# A nanobody on the helix and strands of a metal transport protein

A tyrosine projects from a helix at the binding site, beside strands that display valines, a glutamate and an arginine. This surface belongs to our target, a heavy metal transport/detoxification protein from Planctomycetia.

Target sequence: MSLLSRRSLLLAAAALTIAGLGSSVEARAESPAITYTTIQVKSMHCDACAKKIARKLYAIPGVVEVRADVPKNIAYVVPQKDKVLSPKQMWEAVEAAGFPVASLTGPTGTFQTKPR

Starting nanobody: QLQLVESGGGLVQAGGSLRLSCTASGRTDGNGWFRQGPGKEREFVALINFQDGFAYYADSVKGRFTISRDNAKNTLYLQMNSLKSEDTAVYYCAALTWTGSPSNIEHYWGKGTRVTVSS

Backbone model:
């Protein structure tokens, strides 16, 4: 630890902040990346609505958690680690619950219309 | 970091019952059971949503399985009744930790406990 105080080690303590992270991982694998999907629902006005939506979303392979912000009409879908959920499947699950989707934002992009 | 240990699996006849337990080594913000049958993807079985406190079930187990939690013991239970051959799978406990921000979600999985339902 005291070696870090040697100023020159600012560069060698490298292992910590600069350790090649920027060069190889920035491509796509970034730990702090949003791993969940945010689904804006056009009208999710009650807890019963949110429960119907969640039930359909839990049926998608790889879904681990669904949370809702009923006042904001938002459903959050949390995938199993290292799984990328299909935006189409999630969009269709909310529709199957009987609710139109306004938008969907996840690790593969933002969709204002049903993904293909 | 967080450790999840499942127990209670085994061999049981169709129509029988088993109770699975999952003990966490620390605090969790959501807990559930998932299963993986032979040649299948891991699928949702049941969970207790931390946010609303509500229990959710896959359609295939609704009415037969009951999830519950003992917060004092950090233990999640799955009571499985009226077992069918299609319930044969490795059952995994999963937990989430939600560290103050939606972007700080971590997932933890146990090693699984095998349930075999014989006819």
């Amino acid at each position: 630890m005291s070696l870090l105080s040697r100023r020159s080690l600012l560069l060698a303590a490298a292992a910590l902040t600069i350790a090649g992270l920027g060069s190889s991982v920035e491509a796509r694998a970034e730990s702090p990346a949003i791993t969940y999907t945010t689904i804006q629902v056009k009208s999710m006005h009650c807890d019963a609505c949110a429960k119907k939506i969640a039930r359909k979303l839990y049926a998608i392979p790889g879904v681990v958690e669904v949370r809702a912000d009923v006042p904001k009409n938002i459903a959050y879908v949390v995938p199993q680690k290292d799984k990328v959920l299909s935006p189409k499947q999630m969009w269709e699950a909310v529709e199957a619950a009987g609710f139109p989707v306004a938008s969907l934002t996840g690790p593969t992009g933002t969709f204002q219309t049903k993904p293909r | 970091q967080l450790q999840l240990v499942e127990s209670g699996g085994g061999l049981v006849q169709a129509g029988g019952s088993l109770r699975l337990s999952c003990t966490a080594s620390g605090r969790t913000d959501g807990n559930g059971w998932f299963r993986q049958g032979p040649g299948k993807e891991r699928e949702f079985v049941a969970l207790i949503n931390f946010q609303d406190g509500f229990a959710y079930y896959a359609d295939s187990v609704k009415g037969r399985f009951t999830i519950s939690r003992d917060n004092a013991k950090n233990t999640l239970y799955l009571q499985m009744n009226s077992l069918k051959s299609e319930d044969t799978a490795v059952y995994y406990c999963a937990a989430l930790t939600w560290t103050g921000s939606p972007s700080n979600i971590e997932h933890y999985w146990g090693k699984g406990t095998r349930v075999t339902v014989s006819s």

All structures and outcomes here are computed rather than measured, reflecting how a structure prediction model rates each variant's interface.

Residues are numbered sequentially along each chain, without an antibody numbering scheme. At the start, the binder's F44, L47 and Y56 gather around that tyrosine, target Y58. Its first two binding loops, CDR1 and CDR2, approach target R67, while the third, CDR3, lies across the strands. Each variant is made from the current lead, the best design so far, and compared with it.

## CDR2 and CDR3 along the strands

I105→V shortens a CDR3 side chain and is predicted to be harmless. The isoleucine rests on target V78, whereas the valine meets target I34, and the binder's W98 picks up V78. This exchange of hydrophobic partners may even out, and the edit is not kept.

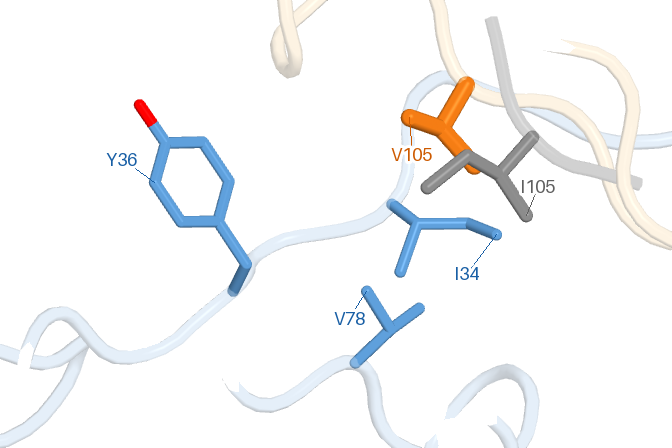
I105→V near target I34, Y36 and V78, with the old side chain gray, the new one orange and target residues blue. Throughout, dashed lines are the polar contacts of just the one model drawn; only those that persist from model to model count as bonds in the text.

N49→T, in CDR2, is predicted to weaken binding. The asparagine hydrogen-bonds to target Y58, E65 and the backbone of V66; with threonine, the model cannot place the binder reliably. A shorter, branched side chain probably cannot reproduce the amide's network. N49 stays.

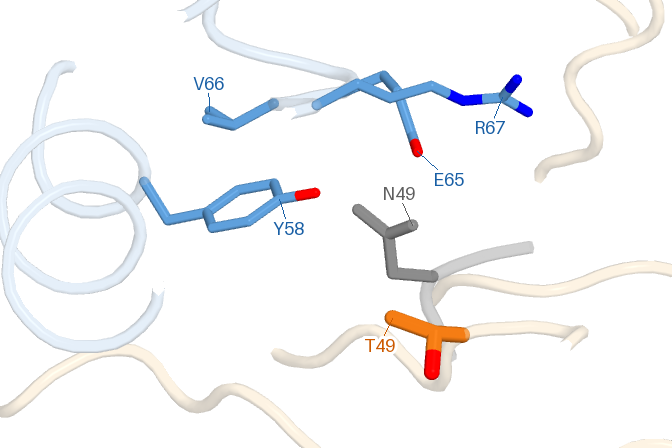
N49→T beside target Y58, E65, V66 and R67.

Q51→D, in the same loop, underperforms in silico and is dropped. The glutamine lies against target R67 and hydrogen-bonds to the backbone of target A68, while the variant has no dependable binding geometry. An acid near arginine looks attractive, but aspartate is shorter and lacks a side-chain hydrogen-bond donor, which may matter more.

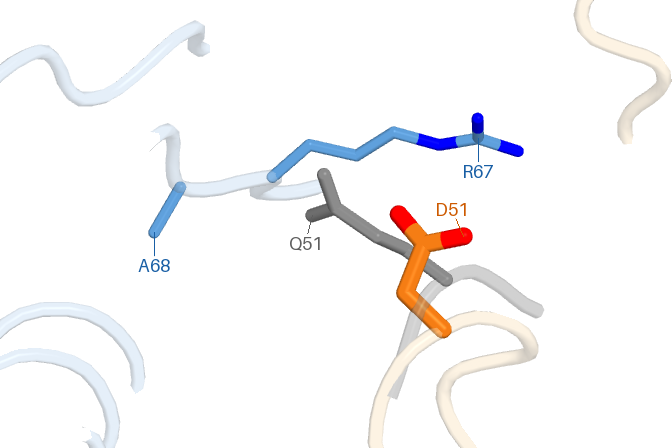
Q51→D beside target R67 and A68.

With S103→P in CDR3, predicted affinity is about the same. Serine only grazes target Y36; proline nestles against target Y36 and Y76 and makes a backbone hydrogen bond to Y36. However, binder P102 leaves target Y36 and binder W109 leaves target V64, plausibly cancelling the gain. The starting design remains the current lead.

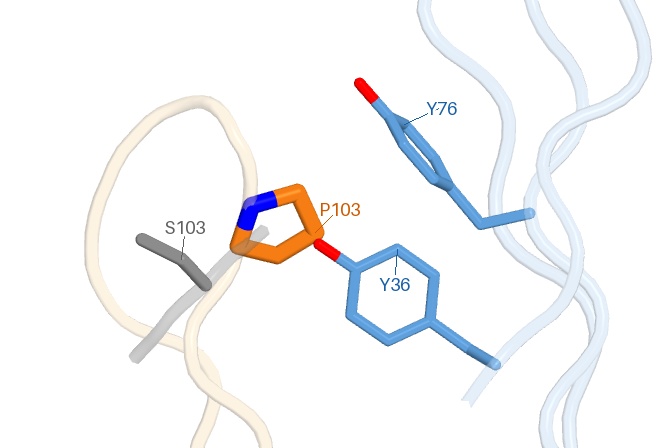
S103→P near target Y36 and Y76, with the old binder laid onto the new pose.

H107→V, late in CDR3, is favored by the calculation. The histidine contacts target V78, whereas the valine settles against target I34 and V64. A compact, nonpolar side chain likely suits these aliphatic neighbors better than a polar ring does. This variant becomes the current lead.

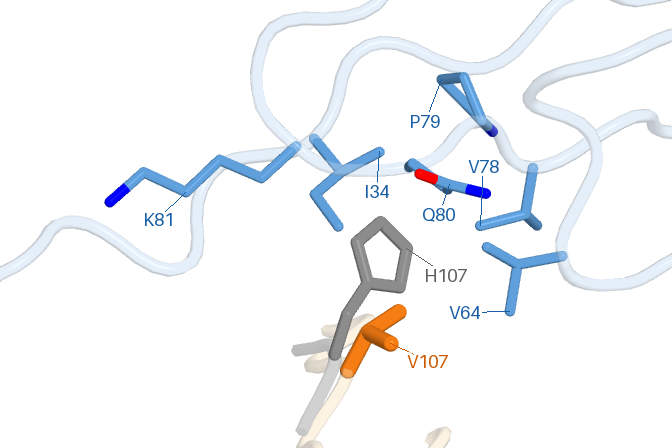
H107→V among target residues including I34, V64 and V78.

N104→T, also in CDR3, leaves predicted binding essentially unchanged. Neither residue holds a steady contact with the target. Elsewhere, binder W98 gains target Y76, while the salt bridge from binder D59 to target R55 and the contact of binder W109 with target Q80 disappear. The current lead keeps its asparagine.

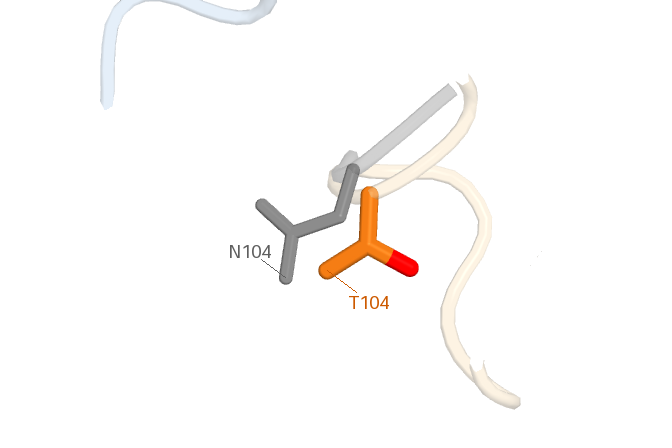
N104→T, with no target residue close enough to be drawn.

## The helix flank and the E65–R67 patch

F54→M + V107→G, in CDR2 and CDR3, is predicted to weaken binding greatly. The phenylalanine lies along target K51 and the valine covers target I34 and V64; the variant cannot be docked with confidence. Losing an aromatic face on the helix and a whole side chain over the strands may loosen both regions, but the effects cannot be separated. Neither edit is kept.

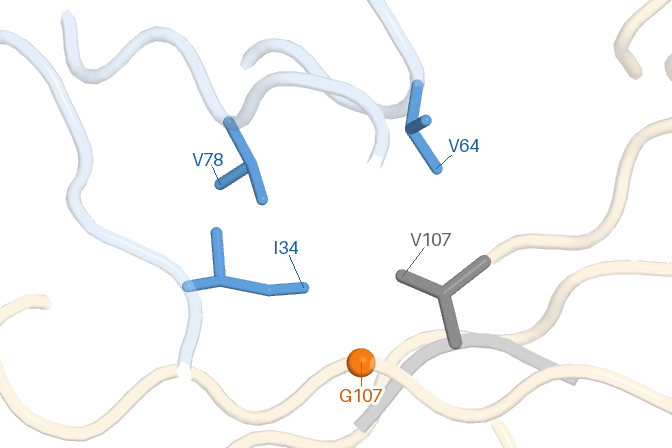
V107→G near target I34, V64 and V78.

D29→W, in CDR1, is strongly disfavored by the calculation. The aspartate hydrogen-bonds to target R67 through its backbone, and the variant's placement is uncertain. Tryptophan has the same backbone atoms, so that contact alone does not explain the result. Added bulk or lost charge may disturb the loop, and D29 stays.

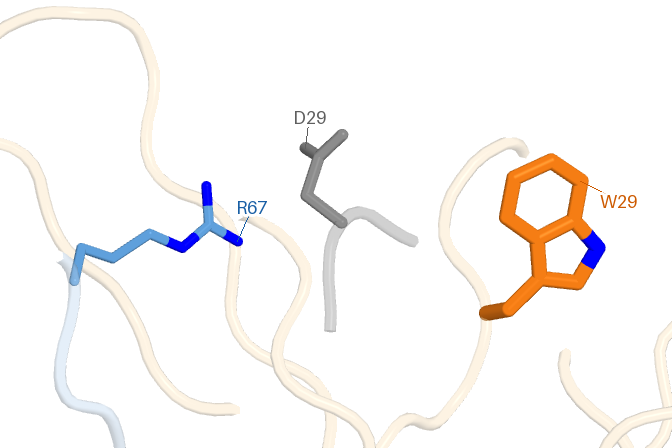
D29→W near target R67, with the variant laid onto the earlier design's pose.

For Q51→K, predicted affinity is lower. Glutamine's contacts with target R67 and the A68 backbone give way to a complex the model cannot settle. Lysine might be repelled by the arginine, but aspartate also fares poorly here, so a preference for the neutral amide better fits both results. Q51 is retained.

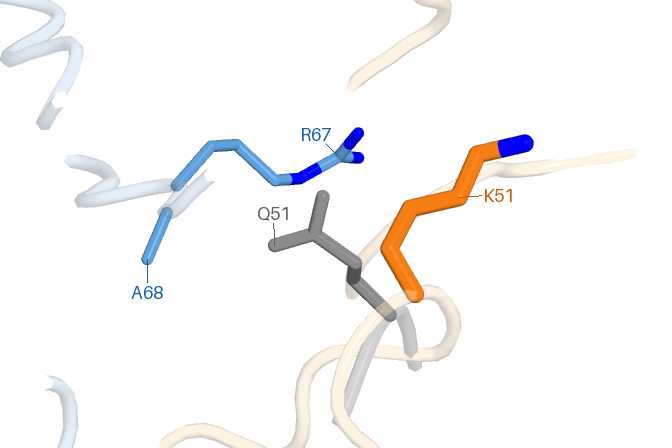
Q51→K beside target R67 and A68.

G30→S, in CDR1, outperforms the current lead in silico by a wide margin. Glycine scarcely reaches target R67, whereas serine hydrogen-bonds to both target E65 and R67. A hydroxyl can donate and accept, which suits a spot between an acid and a base.

The surroundings adjust as well. Binder W98 gains a hydrogen bond to target E65, binder L47 moves from target Y58 to E65, and the backbone of binder R42 bonds to target Q80. Binder Q51 no longer leans on target R67, and binder D59 loses its salt bridge to target R55. The serine appears to organize a polar cluster that outweighs these losses, and it is carried forward.

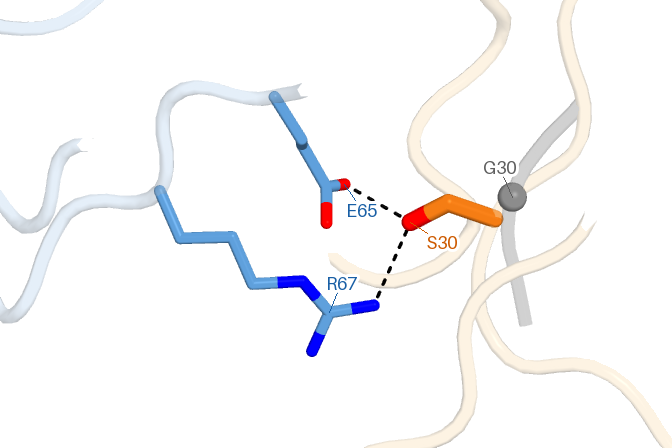
G30→S with target E65 and R67.

N49→D is predicted to be very harmful. In the current lead, this CDR2 asparagine only brushes target E65, V66 and R67, and aspartate keeps no steady contact. The binder shifts, with its L47 returning to target Y58 and its D52 forming a salt bridge with target K51. Repulsion from target E65 is a plausible cause, though the threonine result suggests that the amide's shape matters too. The edit is discarded.

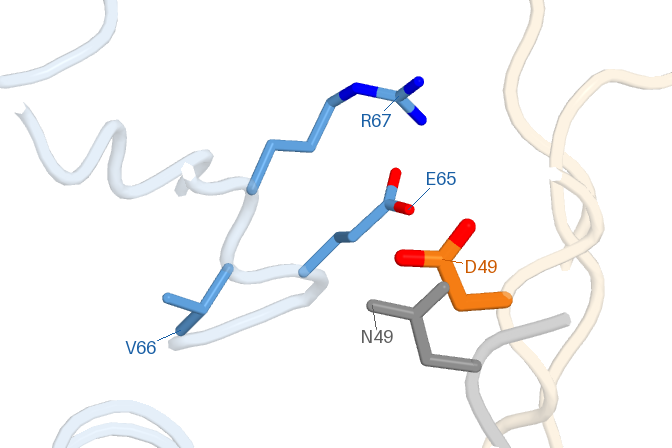
N49→D beside target E65, V66 and R67.

S30→Y + I105→W underperforms severely in silico. The serine bonds to target E65 and R67, and the isoleucine sits against target Y36 and V78. With aromatics in both places, no reliable complex emerges. Crowding is a reasonable inference, but either edit could be responsible, and both are left behind.

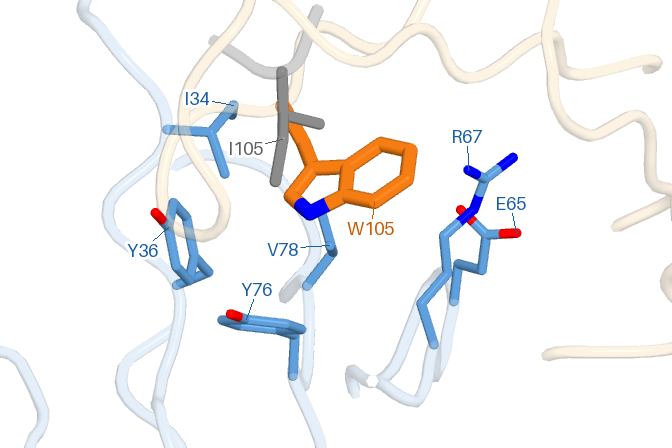
I105→W near target I34, Y36, Y76 and V78, with the variant laid onto the earlier design's pose.

With Y56→W, just after CDR2, predicted affinity is much lower. The tyrosine fits along the helix against target K51, A54, R55 and Y58, whereas the tryptophan variant finds no convincing placement. Both residues are aromatic, so the wider double ring may simply be the wrong shape for this surface. Y56 stays.

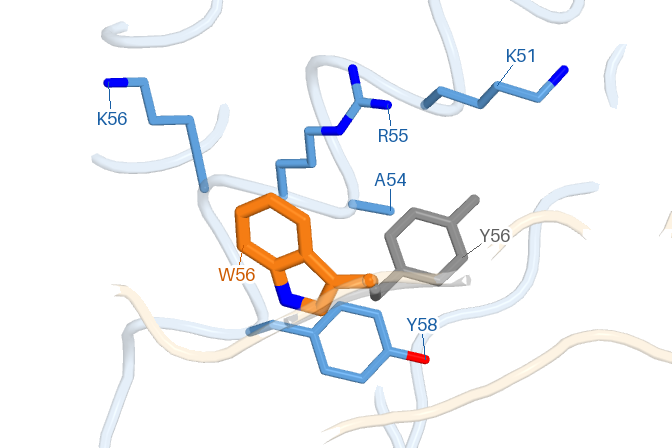
Y56→W beside target K51, A54, R55 and Y58.

## CDR3 over the I34, Y36 and V78 surface

I105→M is disfavored by the calculation. Isoleucine touches target Y36 and V78, but methionine keeps only V78. Binder L47 swings from target E65 to Y58, binder N49 bonds to target E65, and binder Q51 regains target R67. Meanwhile, binder L96 loses target V64 and binder W98 loses its hydrogen bond to target E65. A flexible, unbranched chain may brace CDR3 less well than isoleucine or valine, and the edit is not adopted.

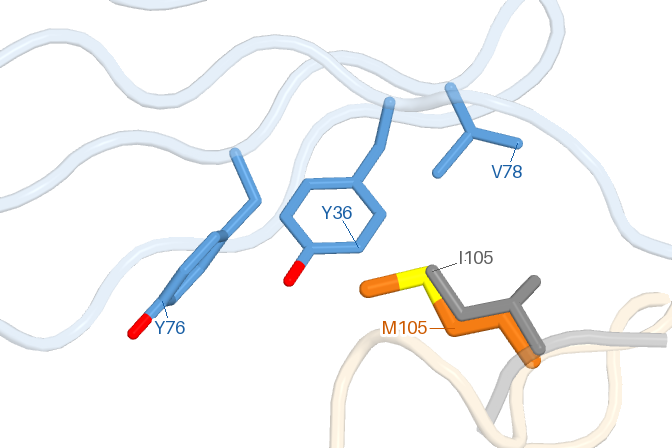
I105→M near target Y36, Y76 and V78.

N104→T + I105→V is predicted to strengthen binding. The asparagine has no steady partner, whereas threonine rests on target I34. Valine preserves isoleucine's contacts with target Y36 and V78 and adds a backbone-to-backbone hydrogen bond with target I34. Binder S103 pairs its backbone with that of target Y36, binder W98 also reaches Y36, and binder N49 bonds to target R67.

Threonine and valine both favor extended backbones, so they may help CDR3 pair with the target strand. Each edit is neutral alone on an earlier lead, so the gain could depend on their combination, on the edits adopted since, or on both. The pair is carried forward.

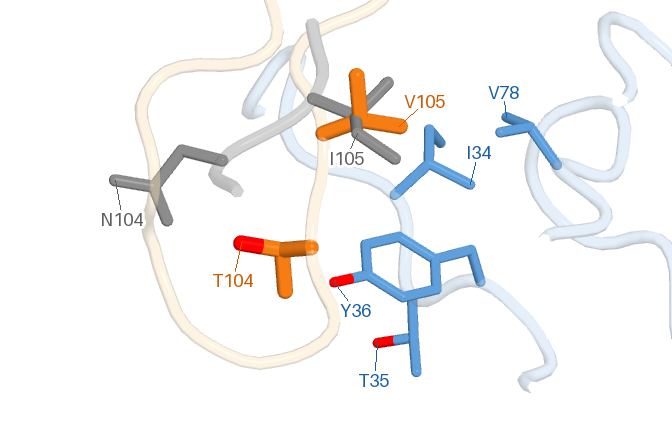
N104→T + I105→V alongside target I34, T35, Y36 and V78.

L96→H + T104→V, both in CDR3, is predicted to weaken binding sharply. Leucine contacts target V64, E65 and V78; histidine keeps V64 and E65 and hydrogen-bonds to the latter, but loses V78. At binder position 104, threonine's contact with target I34 becomes valine's faint touch on target A33. The bond from binder N49 to target R67 and the backbone pairing of binder S103 with target Y36 also vanish. The new hydrogen bond apparently cannot repay these losses, although neither edit can be blamed alone. Both are rejected.

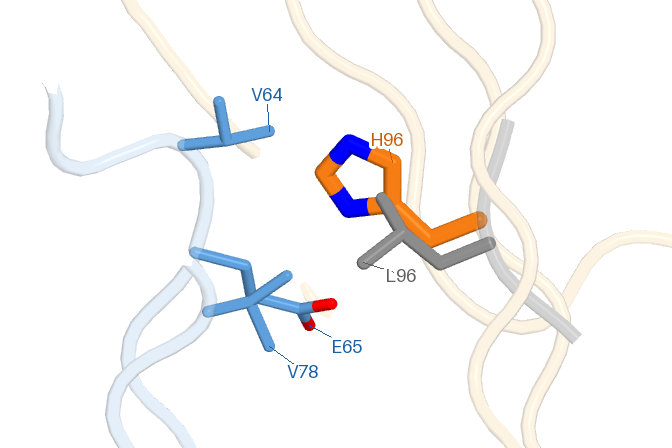
L96→H beside target V64, E65 and V78.

## The interface as a whole

The best design carries G30→S + N104→T + I105→V + H107→V, and it far outperforms the starting nanobody in silico, with a confidently predicted interface.

Final sequence: QLQLVESGGGLVQAGGSLRLSCTASGRTDSNGWFRQGPGKEREFVALINFQDGFAYYADSVKGRFTISRDNAKNTLYLQMNSLKSEDTAVYYCAALTWTGSPSTVEVYWGKGTRVTVSS

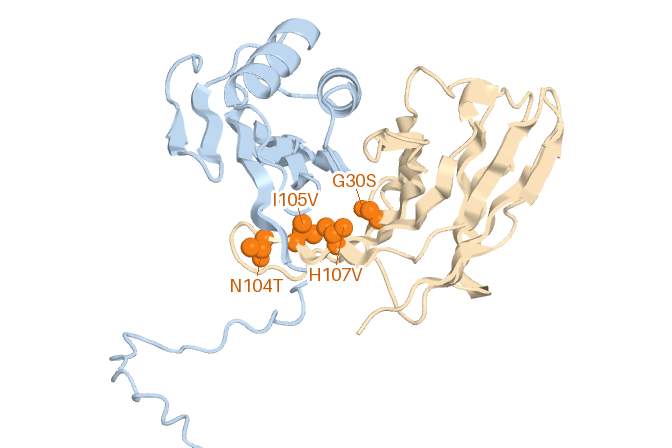
The whole final complex, with the target pale blue, the binder pale orange and the side chains that differ from the start as orange spheres.

At target E65 and R67, the predictions favor neutral hydrogen-bonding partners: a small serine at binder position 30, supported by N49 and W98, with glutamine retained at 51. On the helix, they favor keeping the binder's Y56, with F54 against target K51 and F44 against target Y58.

Over target I34, Y36, V64 and V78, the favored binder combines L96 and W98 with compact, branched residues at 104, 105 and 107. Its CDR3 backbone pairs with the target's at P32, I34 and Y36.

The predictions argue against threonine or aspartate at binder position 49, aspartate or lysine at 51, tryptophan at 29 or 56, and methionine at 105. Large aromatics at 30 and 105, methionine at 54 with glycine at 107, and histidine at 96 with valine at 104 are also disfavored, though that evidence comes only from paired edits.